Biochemist: The target is the DUF1642 domain-containing protein from Streptococcus suis: MDGYEIEREKLYTVEIPDPNCLDVVTFLCKENGKVFIGGDIFWDELPNYNWKKEPENQLTESEIKQDFEWAWQFREEV

The starting antibody Fv, numbered sequentially along each chain, is: VH: EVKLVESGGGLGQPGGSLRLSCATSGFTFSDHGMNWARQPPGKALEWLGFIRSKALGGTTEYSASVKGRFTISRDNSQGILYLQMNTLRAEDSATYYCARFTNTEISYWGQGTSVTVSS VL: DVLMTQTPLSLPVSLGDQASISCRFSQSPPFKNAYKRIEWYLQKSGQSPKLLIYKASNRASGVPDRFSGSGSGTDFTLKISRVEAEDLGVYYCFQRFQLPPTFGGGTKLEIK

The two are predicted to dock like this:
Amino acid sequence: MDGYEIEREKLYTVEIPDPNCLDVVTFLCKENGKVFIGGDIFWDELPNYNWKKEPENQLTESEIKQDFEWAWQFREEV
Amino acid sequence: EVKLVESGGGLGQPGGSLRLSCATSGFTFSDHGMNWARQPPGKALEWLGFIRSKALGGTTEYSASVKGRFTISRDNSQGILYLQMNTLRAEDSATYYCARFTNTEISYWGQGTSVTVSS
Amino acid sequence: DVLMTQTPLSLPVSLGDQASISCRFSQSPPFKNAYKRIEWYLQKSGQSPKLLIYKASNRASGVPDRFSGSGSGTDFTLKISRVEAEDLGVYYCFQRFQLPPTFGGGTKLEIK
Repeated sequence: MDGYEIEREKLYTVEIPDPNCLDVVTFLCKENGKVFIGGDIFWDELPNYNWKKEPENQLTESEIKQDFEWAWQFREEV
Repeated sequence: EVKLVESGGGLGQPGGSLRLSCATSGFTFSDHGMNWARQPPGKALEWLGFIRSKALGGTTEYSASVKGRFTISRDNSQGILYLQMNTLRAEDSATYYCARFTNTEISYWGQGTSVTVSS
Repeated sequence: DVLMTQTPLSLPVSLGDQASISCRFSQSPPFKNAYKRIEWYLQKSGQSPKLLIYKASNRASGVPDRFSGSGSGTDFTLKISRVEAEDLGVYYCFQRFQLPPTFGGGTKLEIK
């Protein structure tokens, strides 16, 4: 049993392209164990705010592929 | 300590112009988007527009009520936000506020400057 | 534009009463997590607005725990469990999840 060293599962952010609105970013996020399409607006925020750093926006491969396999192509490793 | 102080309010005439200033201190002004809002006497708050941070290109957005008549600008070296108000109307009479929204537990507003437009 | 309809427009109370203020959006937000851009402000007579609630339910700095925000979809609520004299003024909901940002019409909390 080698359970004393736990492999860190890789986390990804998934930004969904939206060419019609440059002020809005659309991405996968998780709430209460469910993955859904969310978004945010960066029009008046500090440049150091980064949705990619929020834990609810960092997802595993299996979480993404459960209902959003088509979006796996847009992943970025954290 | 973050401070926002509006100035430049006063009496204007219909069709005339006024320029408001918002002097800032206590933060790196160029890193932040800045907003203008107003409140006519006895009425609700109304958002007017904003100007993005330097990093986001300093671009502006306006409410429909002022678009084409008002211009927001910023002097990043002096930390001053401006509102140029052209083609004034009686309905522009209000207290004008500058604000910095943060999406955190603190929101920064100035004390306001009063504008009266009379015919 | 998102029209923010607050009810009631005027809310007369006795000190110690529970108060509830509603804010309804004219259209669904563009994303499920848009609540993160909803705020409540209190404006006392002659003063600038002061932040009470950010991200729909988080109390701002120095705001007592008798204030709570909740809601989902297009309907959001501010509750005051026990009104005190310092709570009197005009309450505004504010959205920044869609251009242009918009305020609600305000709810005046006042003594009966």

Structural biologist: Every structure and binding outcome here is a prediction, with no measurement behind it.

Biochemist: What does light L99R do?

Structural biologist: Computed binding goes up, and this candidate becomes the baseline. In CDR-L3, leucine rests against target W43. Arginine keeps that contact, reaches target I41 and forms a salt bridge with target D23. Its long stem and positive tip seem to suit a spot where hydrophobic and acidic residues meet.

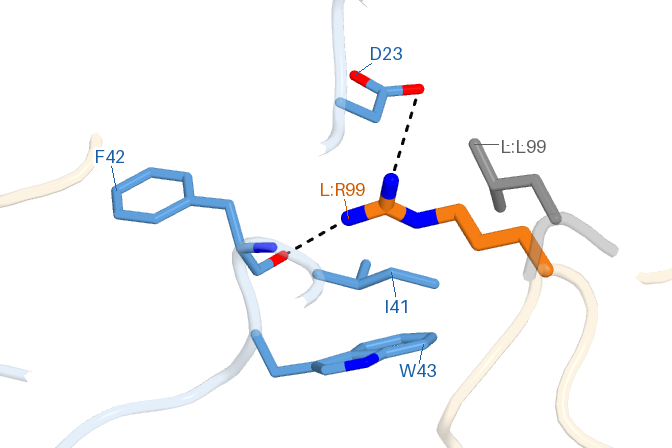
Light L99R, with the old side chain gray, the new one orange, and target D23, I41, F42 and W43 blue. Only one of the repeated predictions is pictured each time, with dashes for its possible hydrogen bonds; the text follows the consensus of the predictions, so the two can differ.

Biochemist: And light P101A, in the same loop?

Structural biologist: It raises computed binding and is kept. Alanine touches target W43 as proline does. Elsewhere, heavy H32 gains contacts with target D44 and E45, including a hydrogen bond to the former, while light R37 loses its salt bridge to target E45. The smaller residue may let the interface settle differently.

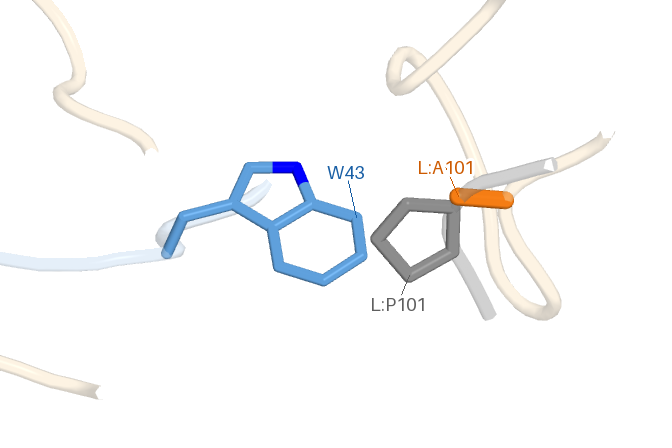
Light P101A beside target W43.

Biochemist: What about heavy F50E + heavy R52K + light R37Q?

Structural biologist: Computed binding falls sharply, so the baseline stays. Glutamate at heavy 50 gives up most of the ring's contact with target W43. Lysine at heavy 52 still pairs with target D23, but light Q37 offers target D40 only a hydrogen bond in place of a salt bridge. Lost packing and lost charge could both contribute.

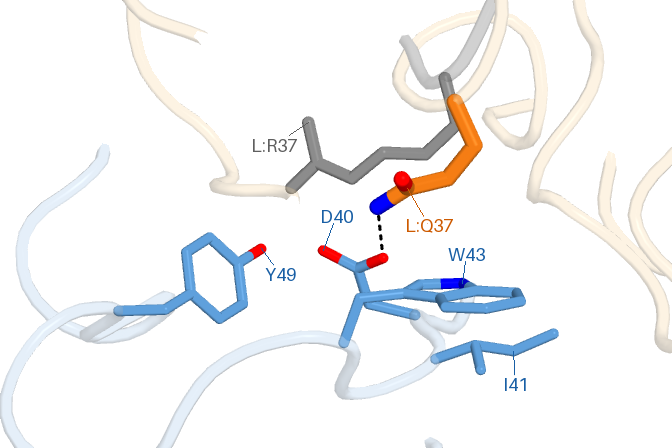
Light R37Q with target D40, I41, W43 and Y49.

Biochemist: How does light R96N fare?

Structural biologist: Computed binding goes far down, and the mutation is dropped. This CDR-L3 position keeps its packing and backbone hydrogen bond with target W43, so its own contacts don't explain the result. Heavy H32 does let go of target D44 and E45, and removing a positive charge near that acidic loop may matter.

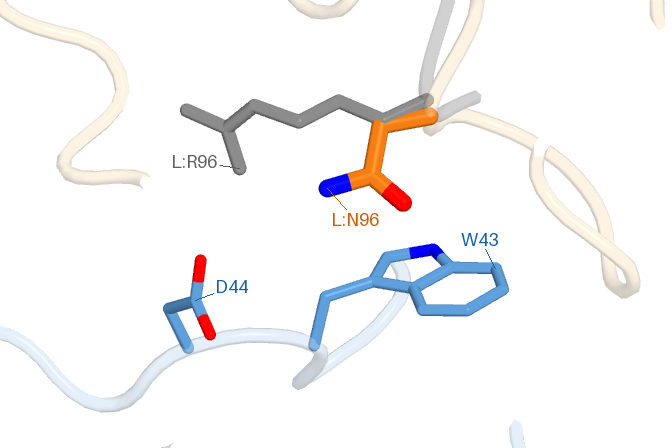
Light R96N with target W43 and D44.

Biochemist: What happens with heavy N103F?

Structural biologist: Down goes computed binding, leaving the baseline unchanged. This CDR-H3 asparagine hydrogen-bonds to the target backbone at I41, W43 and D44 and lies against target F42. Phenylalanine touches target E45 instead. Its ring cannot supply those bonds, a likely cost even though heavy S53 gains hydrogen bonds to target D44.

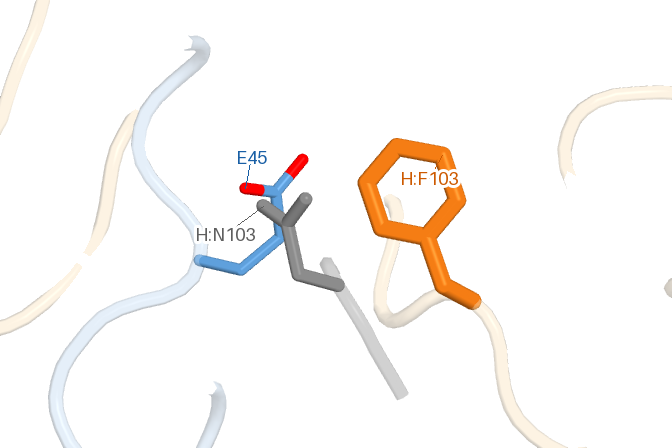
Heavy N103F near target E45, with the old binder laid onto the new pose.

Biochemist: And heavy F101K + light N33Q + light K36W?

Structural biologist: Computed binding drops steeply, with no reliable pose, so none is kept. In the baseline, heavy F101 contacts target W43, and light K36 forms a salt bridge with target E56. Light N33 sits against target F36 and G38 and hydrogen-bonds to the backbone of target G39. Disturbing any of these could be responsible.

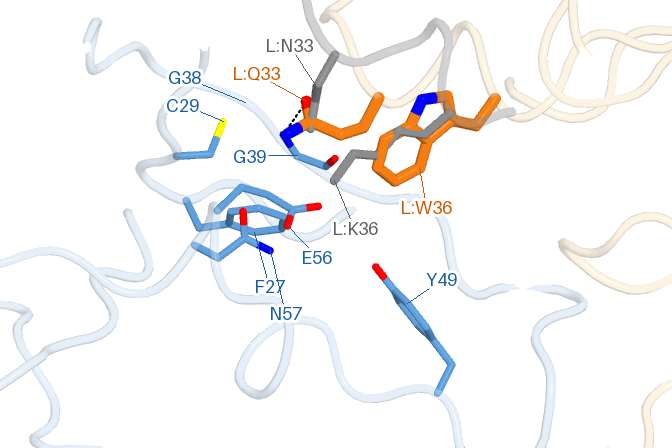
Light N33Q + light K36W with target F27, C29, G38, G39, Y49, E56 and N57.

Biochemist: What comes of heavy R100F + light F31N + light R37K?

Structural biologist: A large fall in computed binding rules this candidate out, and its placement is uncertain. Phenylalanine cannot reproduce the salt bridge from heavy R100 to target D44. Asparagine lacks the ring that light F31 lays over target V24, G38 and G39. Lysine keeps the charge that light R37 offers target D40, with less reach. Their effects can't be separated here.

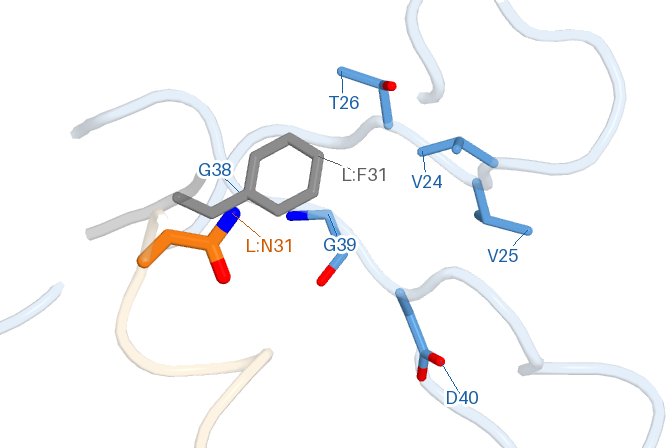
Light F31N with target V24, V25, T26, G38, G39 and D40.

Biochemist: What does heavy D31K do?

Structural biologist: It sends computed binding far down and is discarded. The CDR-H1 aspartate only grazes target D44 and E45. Lysine might seem a natural partner for those acids, yet it finds no lasting contact. The pose shifts and heavy H32 loses both residues, so the damage may be indirect.

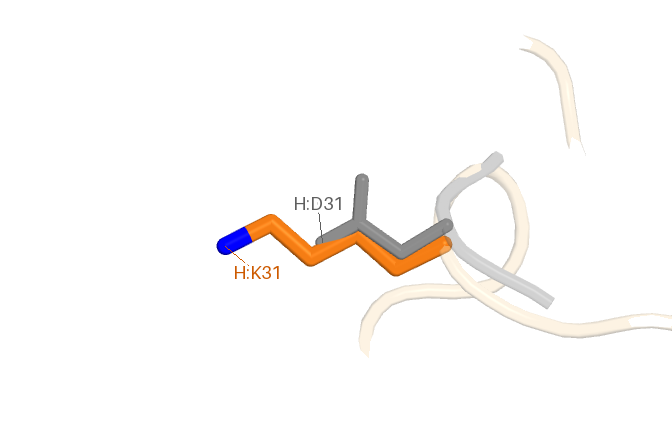
Heavy D31K, with the old binder laid onto the new pose and no target residue close enough to draw.

Biochemist: How about heavy G33A + heavy L56K + light Y35H?

Structural biologist: Computed binding rises, and all three enter the baseline. Heavy A33 settles against target D44, which glycine hardly reaches. Heavy 56 trades target L46 for F42 and D44, bringing a positive charge near the acid. Light H35 preserves tyrosine's hydrogen bond to target E31. Heavy R52 and S53 also engage target D44 as heavy H32 releases it. A snugger fit around that aspartate may explain the gain, though no single mutation can take credit.

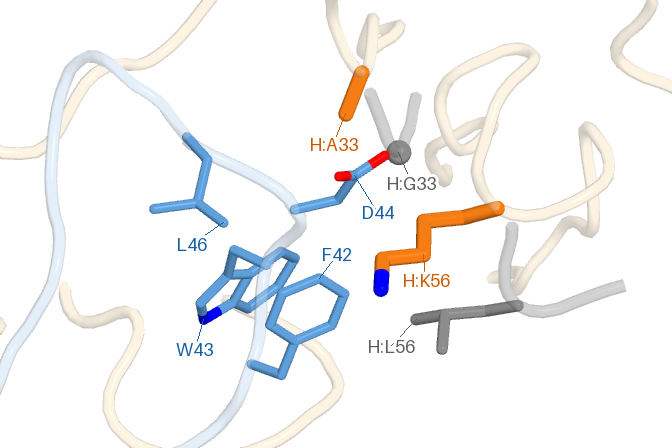
Heavy L56K + heavy G33A with target F42, W43, D44 and L46.

Biochemist: And light F31G?

Structural biologist: Computed binding plunges and no dependable pose emerges, so phenylalanine stays. In the baseline, this CDR-L1 ring covers target V24, G39 and D40. Target glycine leaves the strand's backbone open to a flat side chain. Removing the ring probably empties that patch and may loosen the binder's loop.

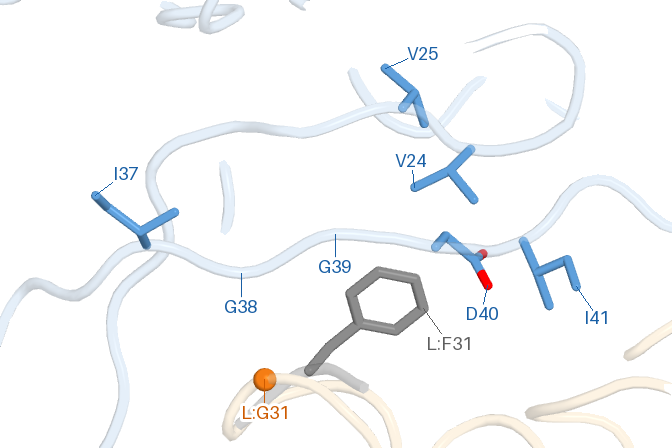
Light F31G with target V24, V25 and I37 through I41.

Biochemist: What about heavy R52S + heavy T102I + light Q98L?

Structural biologist: Together they lower computed binding greatly and are set aside. Serine at heavy 52 loses the salt bridge to target D23 and the contact with target D44. Heavy 102 moves from target N48 to L46, and light 98 loses its faint touch on target I41 and W43. The salt bridge is a plausible cause, but this candidate doesn't isolate it.

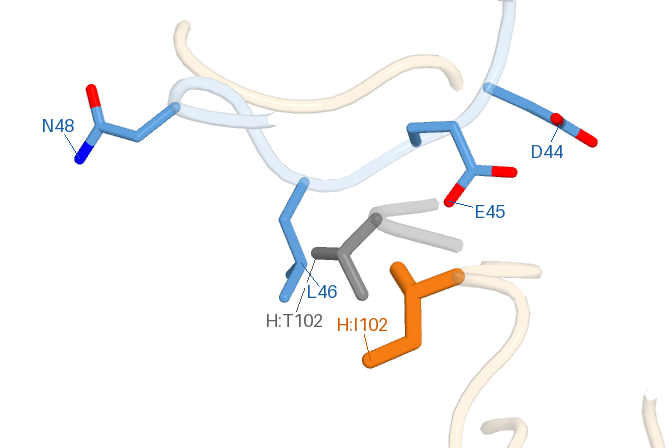
Heavy T102I with target D44, E45, L46 and N48.

Biochemist: How does light K55R compare?

Structural biologist: Computed binding holds about level, and the baseline keeps lysine. Either residue at this CDR-L2 position lies against target Y49 and forms a salt bridge with target E54, so both long, positive side chains appear to serve.

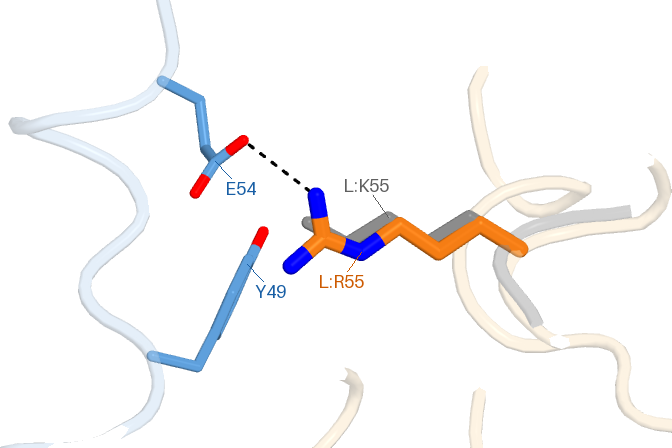
Light K55R with target Y49 and E54.

Biochemist: What happens with light F31T?

Structural biologist: Computed binding goes down a long way, and the baseline stands. Threonine just brushes target G39 and loses the ring's contacts with target V24 and D40. A short, branched side chain apparently cannot span this surface.

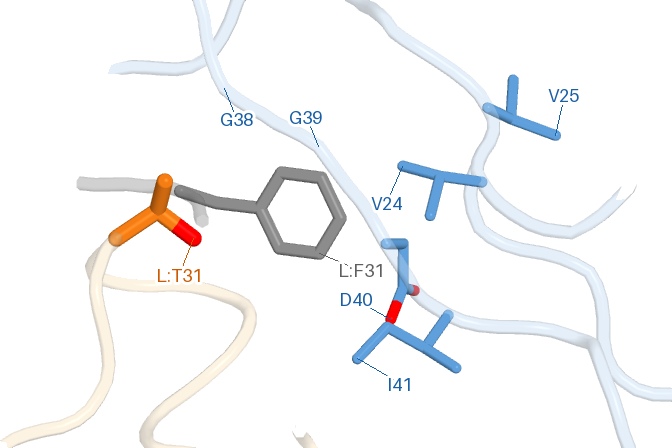
Light F31T with target V24, V25 and G38 through I41.

Biochemist: And light F31S?

Structural biologist: The drop in computed binding is large, so it isn't kept. There is no trustworthy pose to inspect, but small, polar serine presumably cannot cover target V24, G39 and D40. That fits glycine, threonine and the combination containing asparagine.

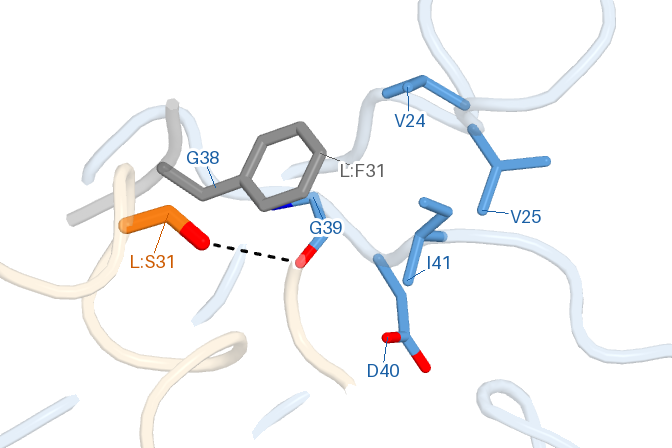
Light F31S with target V24, V25 and G38 through I41.

Biochemist: What does light K32F do next door?

Structural biologist: It cuts computed binding sharply, and lysine remains. Both side chains touch target F36, so that contact doesn't explain it. The pose shifts, and heavy A33, R52 and S53 lose contacts with target D44. New ones, including a hydrogen bond from heavy S53 to target E45, seem not to compensate.

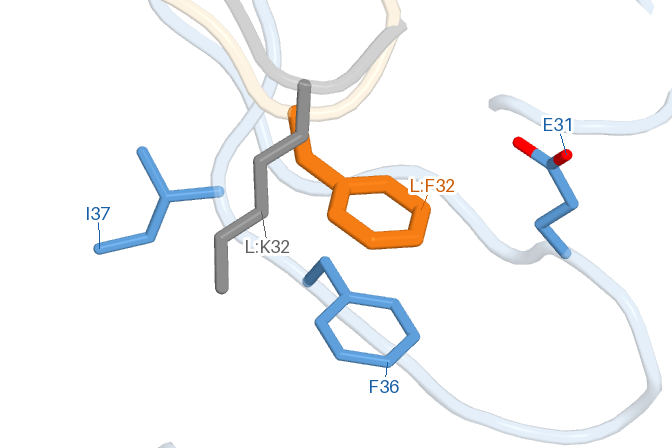
Light K32F with target E31, F36 and I37.

Biochemist: And light K55I?

Structural biologist: Computed binding goes down, so the baseline holds. Isoleucine loses both the packing with target Y49 and the salt bridge to target E54, while heavy-chain contacts around target D44 rearrange. Since arginine is tolerated here, reach and positive charge probably matter.

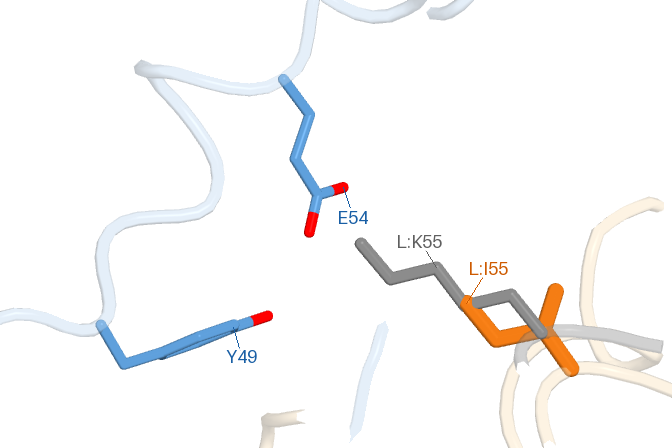
Light K55I with target Y49 and E54.

Biochemist: Which candidate is best overall?

Structural biologist: The one carrying heavy G33A + heavy L56K + light Y35H + light L99R + light P101A. Its computed binding is far above the starting design's, and its interface is predicted with confidence: VH: EVKLVESGGGLGQPGGSLRLSCATSGFTFSDHAMNWARQPPGKALEWLGFIRSKAKGGTTEYSASVKGRFTISRDNSQGILYLQMNTLRAEDSATYYCARFTNTEISYWGQGTSVTVSS VL: DVLMTQTPLSLPVSLGDQASISCRFSQSPPFKNAHKRIEWYLQKSGQSPKLLIYKASNRASGVPDRFSGSGSGTDFTLKISRVEAEDLGVYYCFQRFQRPATFGGGTKLEIK

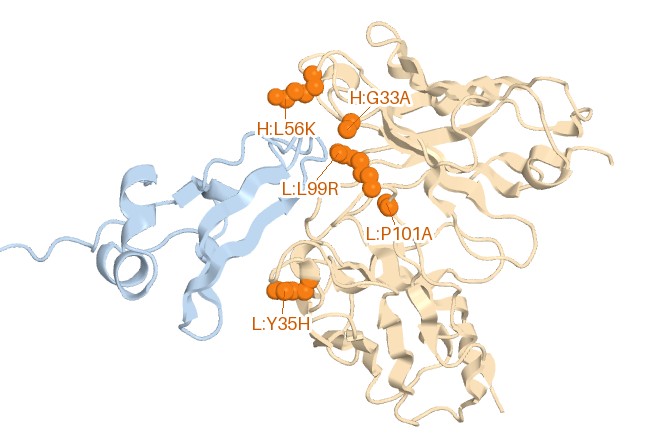
The whole final complex, with the target pale blue, the binder pale orange and side chains that differ from the start as orange spheres.

Biochemist: What does this target want from a binder?

Structural biologist: The predictions favor long, positive side chains placed against its acids. The clearest cases are arginine at light 99 for target D23, and lysine or arginine at light 55 for target E54. The best candidate also pairs heavy R52 with target D23, light K36 with target E56, light R37 with target D40 and E45, and light R96 with target E45.

They also favor phenylalanine at light 31 over target V24, G39 and D40, and a polar asparagine rather than phenylalanine at heavy 103. Target W43 is surrounded by heavy W47 and F50, light R96 and R99, and a small alanine at light 101. Target D44 is held by heavy A33, R52, S53 and K56, an arrangement supported only as a group.

The predictions argue against shrinking light 31, or removing the charge at light 32, 55 or 96. Nor do they reward positive charge everywhere: lysine at heavy 31 finds no partner, and computed binding goes far down.